# Design review: a minibinder against YoeB

The target is the putative mRNA interferase YoeB from Ferruginivarius sediminum.

Target sequence: MRRVEFSSVARRQLARVAKKRPELLSAVFESVADLRLDPFGGLNKPEPLRGSYQGYWSIRLNKKDRLVYTVADDSILVYSVEGHYNDH

Starting binder sequence: SMSKREAVKLASKIIKSVAAEVLAEGDKDDITVLKKMKKRLLAAAKTPEAKIAVRYLKVFFDILLQ

Co-folded model of the target and the binder:
Amino acid sequence: MRRVEFSSVARRQLARVAKKRPELLSAVFESVADLRLDPFGGLNKPEPLRGSYQGYWSIRLNKKDRLVYTVADDSILVYSVEGHYNDH
Amino acid sequence: SMSKREAVKLASKIIKSVAAEVLAEGDKDDITVLKKMKKRLLAAAKTPEAKIAVRYLKVFFDILLQ
């Protein structure tokens, strides 16, 4: 299984989320656990991003929030967990 | 024996319960809240099932607090 890393953006978001939005923290935990099993498919139904975010993937956490990440050989970098990606 | 998916689901319930307890204490600092949550999660594991679930949570919180 790949290691999981969080960007400084994601870490700051999760610290705030833990205090104000514990349901979102729980959703991030579950999504990350599933990503370690299958970062490109499975129950998360991840979608590749385009344009300026090419090389990133997105998972819907809820109606408003997306988890955005990249995949390396040995790791998954979670770039952000709060807000929605709306480049289109 | 408990599957990984069952362990993750139990862990998710434990996060919600512990968050409610820690948030009731009223700390303003986000890092303090995360550290308290980690401490409470580790202390909450009494059953064999909860101990398995908390191992996943410990890894998650250790990454967050690095």

All structures and binding outcomes here are computer predictions, not measurements.

## Edge contacts and the binder's C-terminus

The first variant makes two swaps, I31L and F61V, in the starting design, which serves as the template until something outranks it. Binder I31, in helix 2, only grazes target A15, and binder F61, in helix 3, only grazes target L25. The predicted effect on binding is a large impairment. The variant cannot be placed reliably on the target, and both swaps are dropped. Such light contacts hardly explain the loss, so one or both residues may support the binder's own fold.

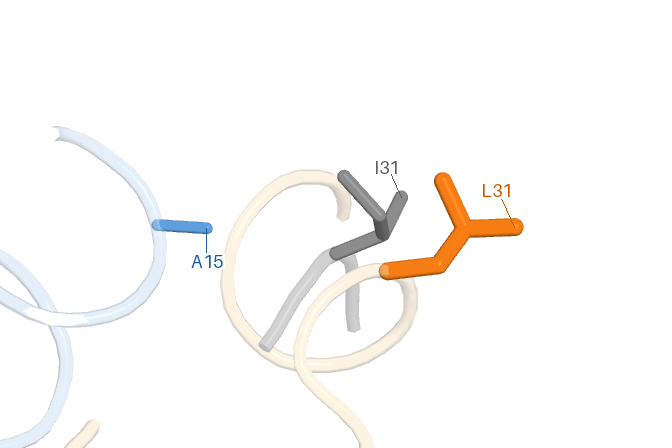
The I31L swap beside target A15, with the old side chain in gray, the new one in orange and the target in blue. These views use one predicted model apiece and draw its polar contacts as dashes; the text counts only contacts that most of the models share.

L64F enlarges a helix 3 leucine that rests against target F6 and L14. The predicted affinity trails that of the template by a wide margin. No dependable bound structure emerges. A likely reason is that this hydrophobic patch fits leucine's branched tip but cannot accommodate a rigid ring, and L64 stays.

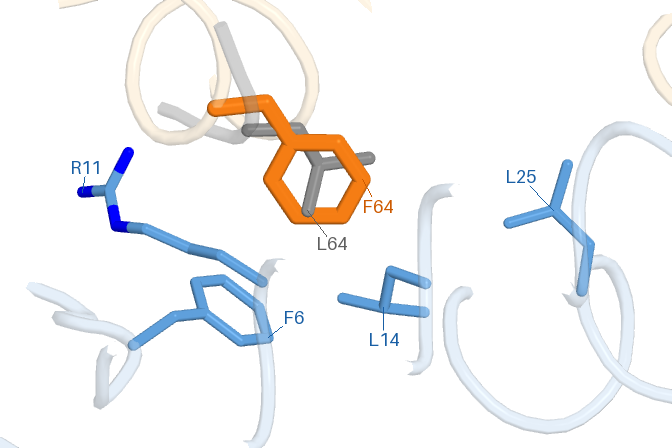
The L64F swap among target F6, R11, L14 and L25.

K4M and Q66I alter opposite ends of the binder. K4, in helix 1, brushes target M1, A33 and L37, while the terminal Q66 has a backbone hydrogen bond with target R11. Computed affinity stands far below that of the template, which is kept. The binding geometry becomes uncertain, leaving no contacts to interpret. Both swaps make an end of the chain more hydrophobic, but neither can be blamed separately.

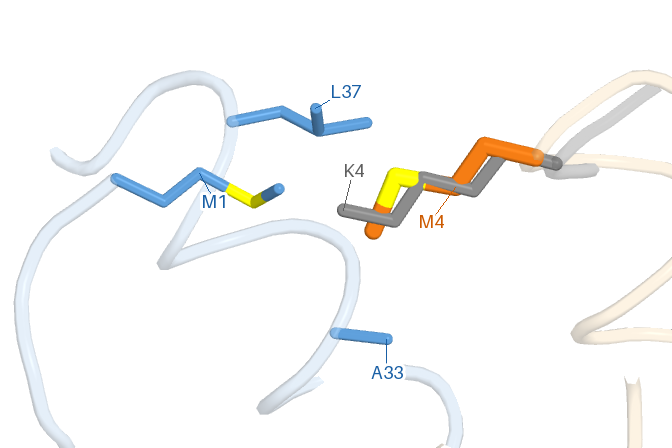
The K4M swap near target M1, A33 and L37.

## Helix 1 and the start of helix 2

I15L reshapes a helix 1 side chain that lies against target L25 and F29. Once it is introduced, the modelled interaction strengthens greatly, and this variant becomes the template. Binder L15 now meets target L25 and S26, while binder A19 loses its contact with target P22. Leucine has the same size as isoleucine but branches farther from the backbone, which probably suits both the helix and the surface opposite.

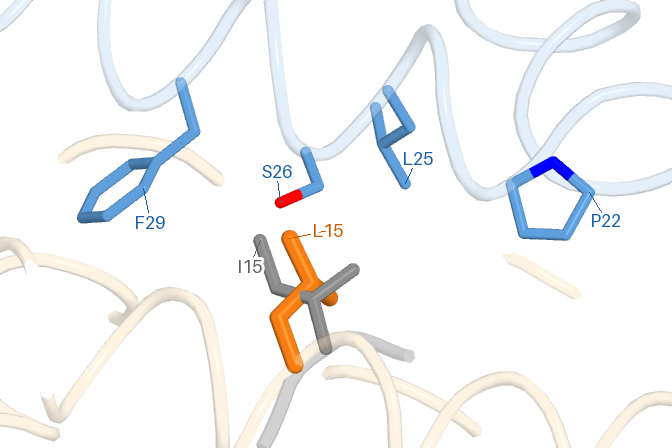
The I15L swap with target P22, L25, S26 and F29.

K4R and L23F come next. In the template, binder K4 contacts target M1 and L37, and binder L23 contacts target K19 and P22. The variant is predicted to be about as good a binder as the template and is not carried forward. R4 keeps target L37 and hydrogen-bonds to the backbone of target A33, and F23 lies along target K19 and K20. Elsewhere, binder L15 regains target F29, but binder L34 leaves target A15 and A18. The gains and losses may simply cancel.

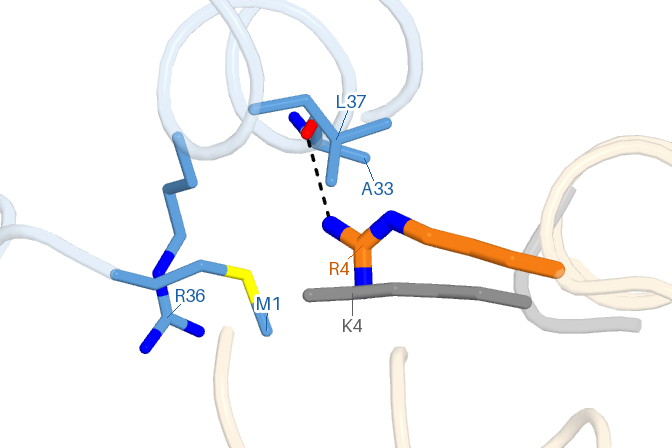
The K4R swap with target M1, A33, R36 and L37.

K4P replaces the same lysine, and D30E lengthens a helix 2 aspartate that touches target A15 and forms a salt bridge with target K19. In the prediction, this variant performs better than the template and replaces it. P4 retains target L37. Binder E30 lies along target A15, R16 and K19 without the salt bridge, and binder L15 picks up target F29. Proline is often comfortable in a helix's first turn, and glutamate may reach more of this basic patch, but their contributions cannot be separated.

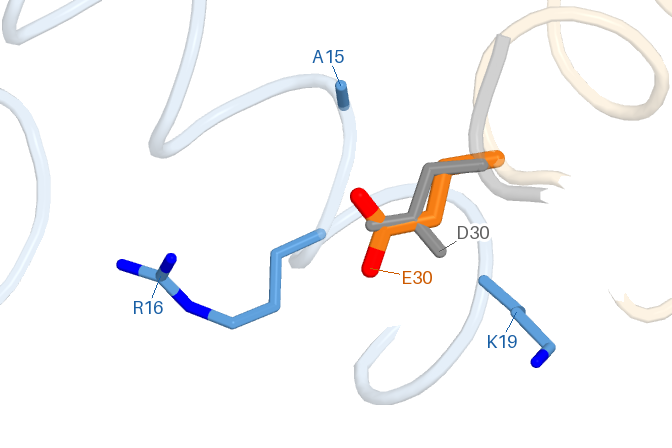
The D30E swap facing target A15, R16 and K19.

V8L enlarges a helix 1 valine seated against target E30 and A33. The computed verdict is a probable impairment, so valine stays. L8 keeps target A33 but loses target E30. The longer side chain thus touches less of the target, which suggests that the helices approach closely here and favor a compact residue.

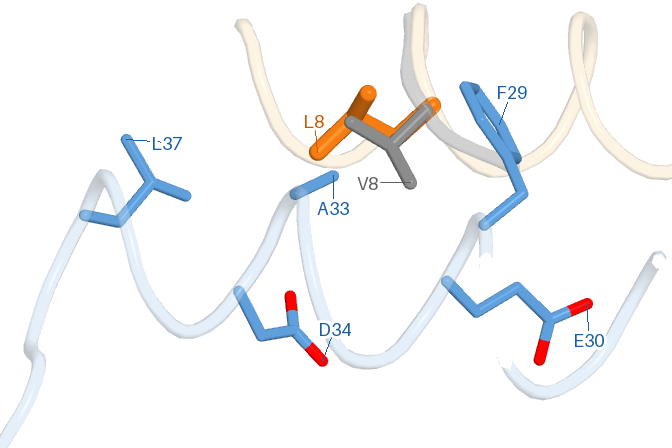
The V8L swap with target F29, E30, A33, D34 and L37.

R5V and K16Q remove two positive charges from helix 1. Binder R5 forms a salt bridge with target D34 and touches target L43, and binder K16 leans on target S26. The expected affinity roughly equals that of the template, which is retained. V5 has no lasting contact, while binder Q16 and S12 both hydrogen-bond to target S26. Either the salt bridge contributes little or the new hydrogen bonds make up for it.

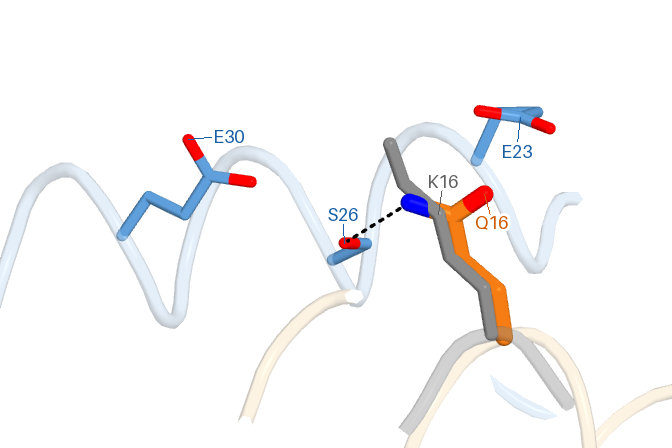
The K16Q swap with target E23, S26 and E30.

## The C-terminal turns of helix 3

L65D puts a charge in place of a binder leucine that has no persistent contact with the target. Predicted affinity stands below that of the template, and the swap is dropped. D65 also stays clear of the target, so contacts do not explain the result. Leucine may help hold the end of the helix in shape.

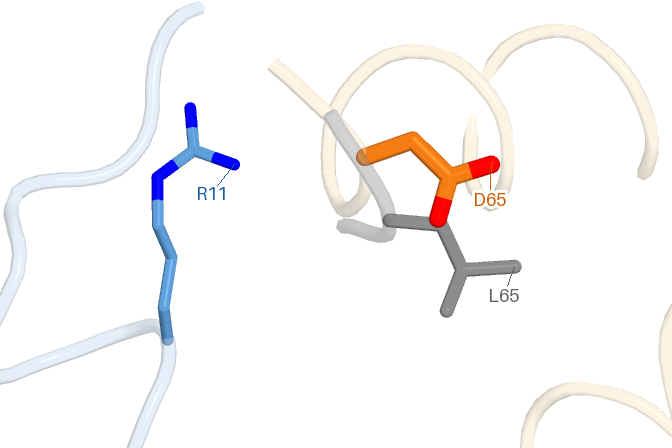
The L65D swap with target R11.

F60D replaces a binder ring that sits among target F6, L25, V28 and F29. With aspartate there, the modelled interaction persists at about the same strength, and the template is unchanged. D60 still touches target F29 and forms a salt bridge with target R36. Binder F61 and L64 also gain target F29, while binder A11 and L15 lose contacts. The salt bridge and this rearrangement plausibly offset the missing ring.

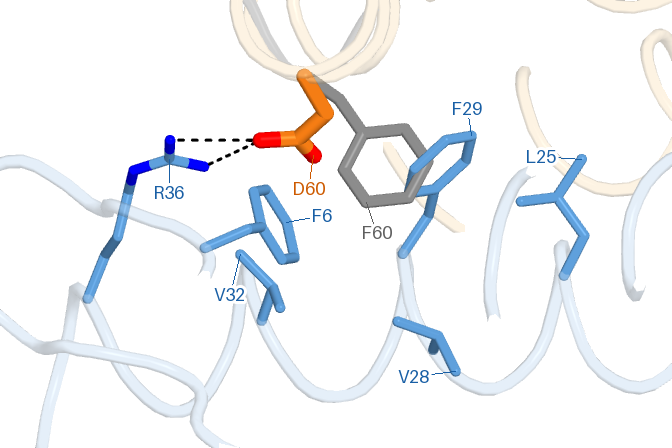
The F60D swap with target F6, L25, V28, F29, V32 and R36.

## Positions facing the target's helices

P4I and L15Y both alter helix 1, where P4 touches target L37 and L15 meets target L25, S26 and F29. The variant is predicted to be a much worse binder than the template and is set aside. I4 shifts to target M1. Y15 contacts target P22 and L25 and hydrogen-bonds to the backbone of target A18, a residue that binder L34 and M37 no longer reach. The tyrosine may wedge helix 2 away, although P4I could share the blame.

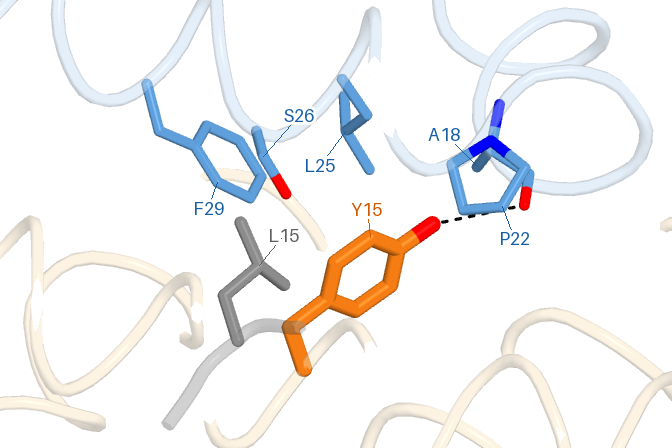
The L15Y swap with target A18, P22, L25, S26 and F29.

M37R changes a helix 2 methionine resting on target A18, and L64I changes the leucine against target F6 and L14. This variant is computed to perform far worse than the template, so neither swap is kept. R37 hydrogen-bonds to the backbone of target A18 and touches target L25, while I64 holds target L14 but loses target F6. The cost may come from placing a charge against a nonpolar surface, from a poorer shape at position 64, or from both.

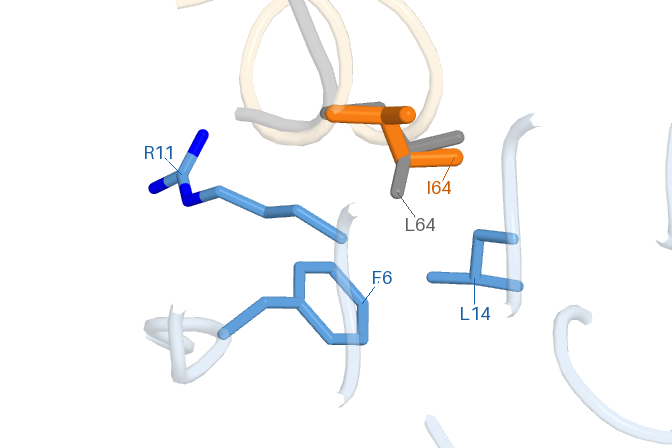
The L64I swap with target F6, R11 and L14.

S12H and E30M are made together. Binder S12 touches target F29 and hydrogen-bonds to target E30, and the binder's own E30 lies along target A15, R16 and K19. The prediction is a severe impairment, and the template stands. The binder docks differently: H12 only skims target P22, E23 and S26, while M30 contacts target V4, F6, F29 and V32 and forms a hydrogen bond between its backbone and that of V4. The original polar residues may help set the binder's orientation.

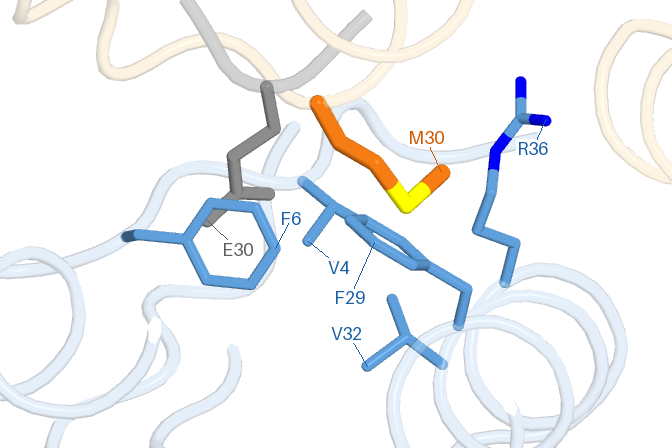
The E30M swap, with the old binder laid onto the new pose, near target V4, F6, F29, V32 and R36.

## Along helix 3

E49K reverses the charge of a binder residue with no sustained target contact. The predicted affinity approximately matches that of the template, which keeps its glutamate. K49 finds no partner on the target either, so the position is probably too remote for its charge to matter.

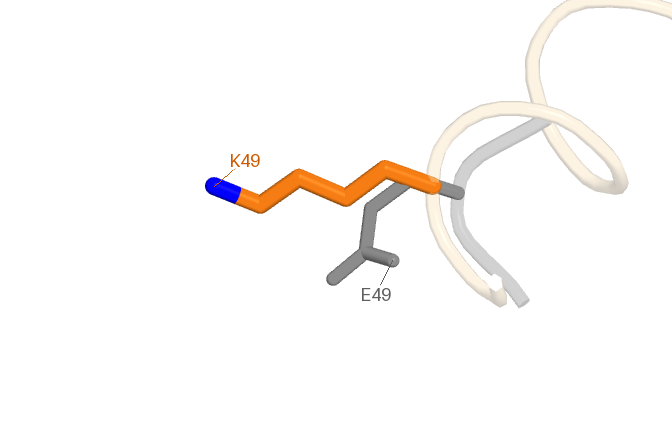
The E49K swap, with no target residue close enough to be drawn.

L65W puts a large aromatic residue in place of the binder leucine that makes no regular contact with the target. Computed affinity falls below that of the template, and leucine stays. W65 gains no stable contact, so the interface again offers no explanation. Since aspartate also does worse, leucine may serve the binder's local structure in a way that neither replacement can.

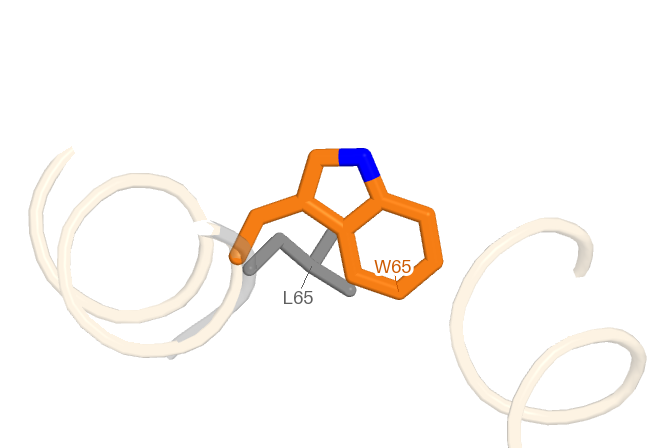
The L65W swap, with no target residue within drawing distance.

I63A trims a binder side chain that touches target V4 and F6, at a position that also has a backbone hydrogen bond with target R11. Once it is introduced, the predicted interaction strengthens, and the variant becomes the template. A63 loses the hydrogen bond but keeps target V4 and F6. Binder Y56 gains target M1, binder F60 gains target V32, and binder L64 gains target R11. The smaller, helix-friendly alanine probably lets helix 3 settle closer to the target.

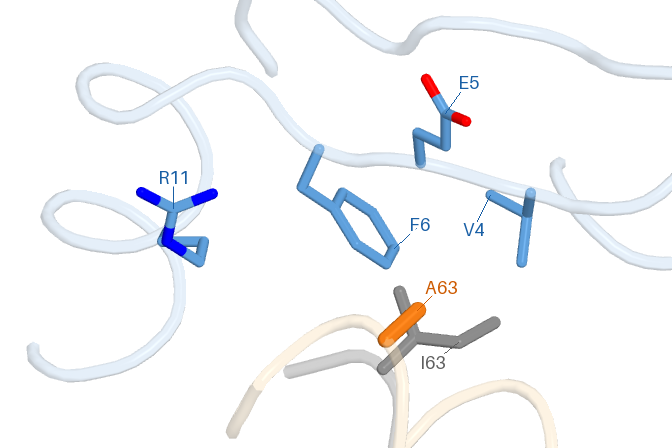
The I63A swap with target V4, E5, F6 and R11.

## Around target K19 and F29

L23E and F60L change two hydrophobic binder residues. L23 touches target K19 and P22, and F60 sits among target F6, L25, V28, F29 and V32. The variant is expected to bind about as well as the template and is not adopted. E23 keeps only target P22, and L60 contacts target V4, F29 and V32. Binder E30 gains a salt bridge with target K19, while helix 1 loses some contact with target L25 and F29. The interface appears to redistribute its contacts at little net cost.

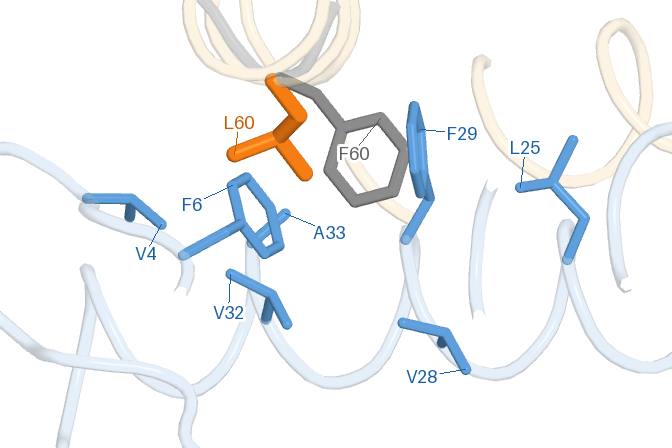
The F60L swap with target V4, F6, L25, V28, F29, V32 and A33.

D27E lengthens an acidic residue in the binder loop between helices 1 and 2, where it makes glancing contact with target K19. Predicted affinity stands about level with that of the template, so aspartate remains. E27 engages target K19 just as faintly, and with the charge unchanged there is probably little to distinguish them.

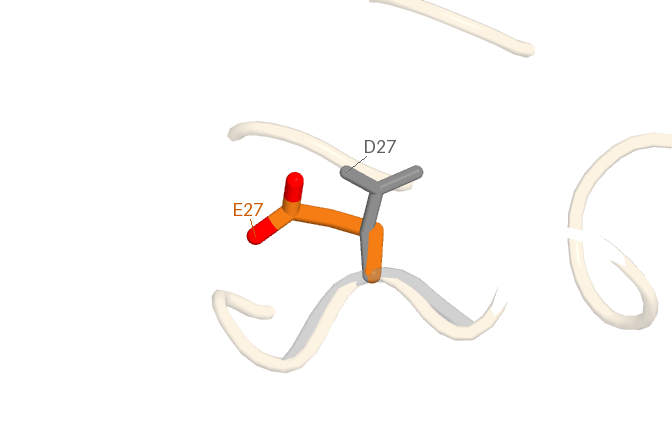
The D27E swap, with no target residue near enough to be shown.

## The interface as a whole

The best design overall carries K4P, I15L, D30E and I63A. It is predicted to bind far better than the starting design, and its interface is modelled with confidence.

Final binder sequence: SMSPREAVKLASKILKSVAAEVLAEGDKDEITVLKKMKKRLLAAAKTPEAKIAVRYLKVFFDALLQ

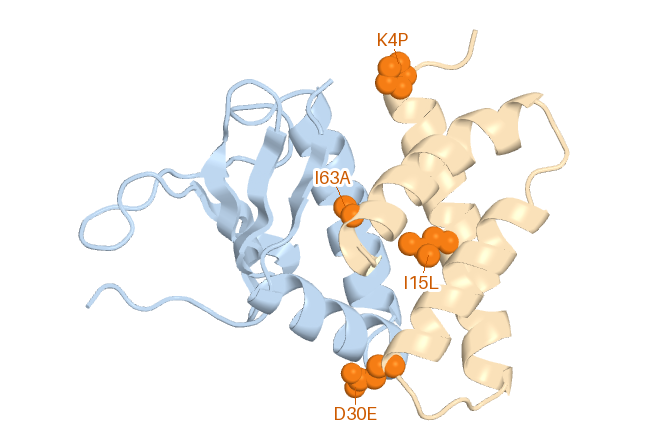
The final complex, with the target in pale blue, the binder in pale orange and the side chains that differ from the start as orange spheres.

The predictions favor a binder that covers the hydrophobic surface around target F6, L14, L25 and F29 with closely fitting side chains. The clearest preferences, each isolated by a single swap, are leucine over isoleucine at binder position 15, alanine over isoleucine at 63, valine over leucine at 8, and leucine over phenylalanine at 64. Binder A11, Y56 and L57 also surround target F29, and binder L34 and M37 cover target A18. Binder F60 is central but adaptable, since variants with aspartate or leucine there hold level.

Around this core, the favored design has proline at binder position 4, serine at 12 to hydrogen-bond with target E30, and glutamate at 30 beside target R16 and K19, although the evidence for these comes from paired swaps. Binder positions 27 and 49 appear indifferent to the changes tried.

The predictions argue against extra bulk at binder positions 8 and 64 and, less directly, against rings at 12 and 15 or arginine at 37. They also favor keeping binder L65 and the pair I31 and F61, because residues with little or no target contact can still matter to predicted binding.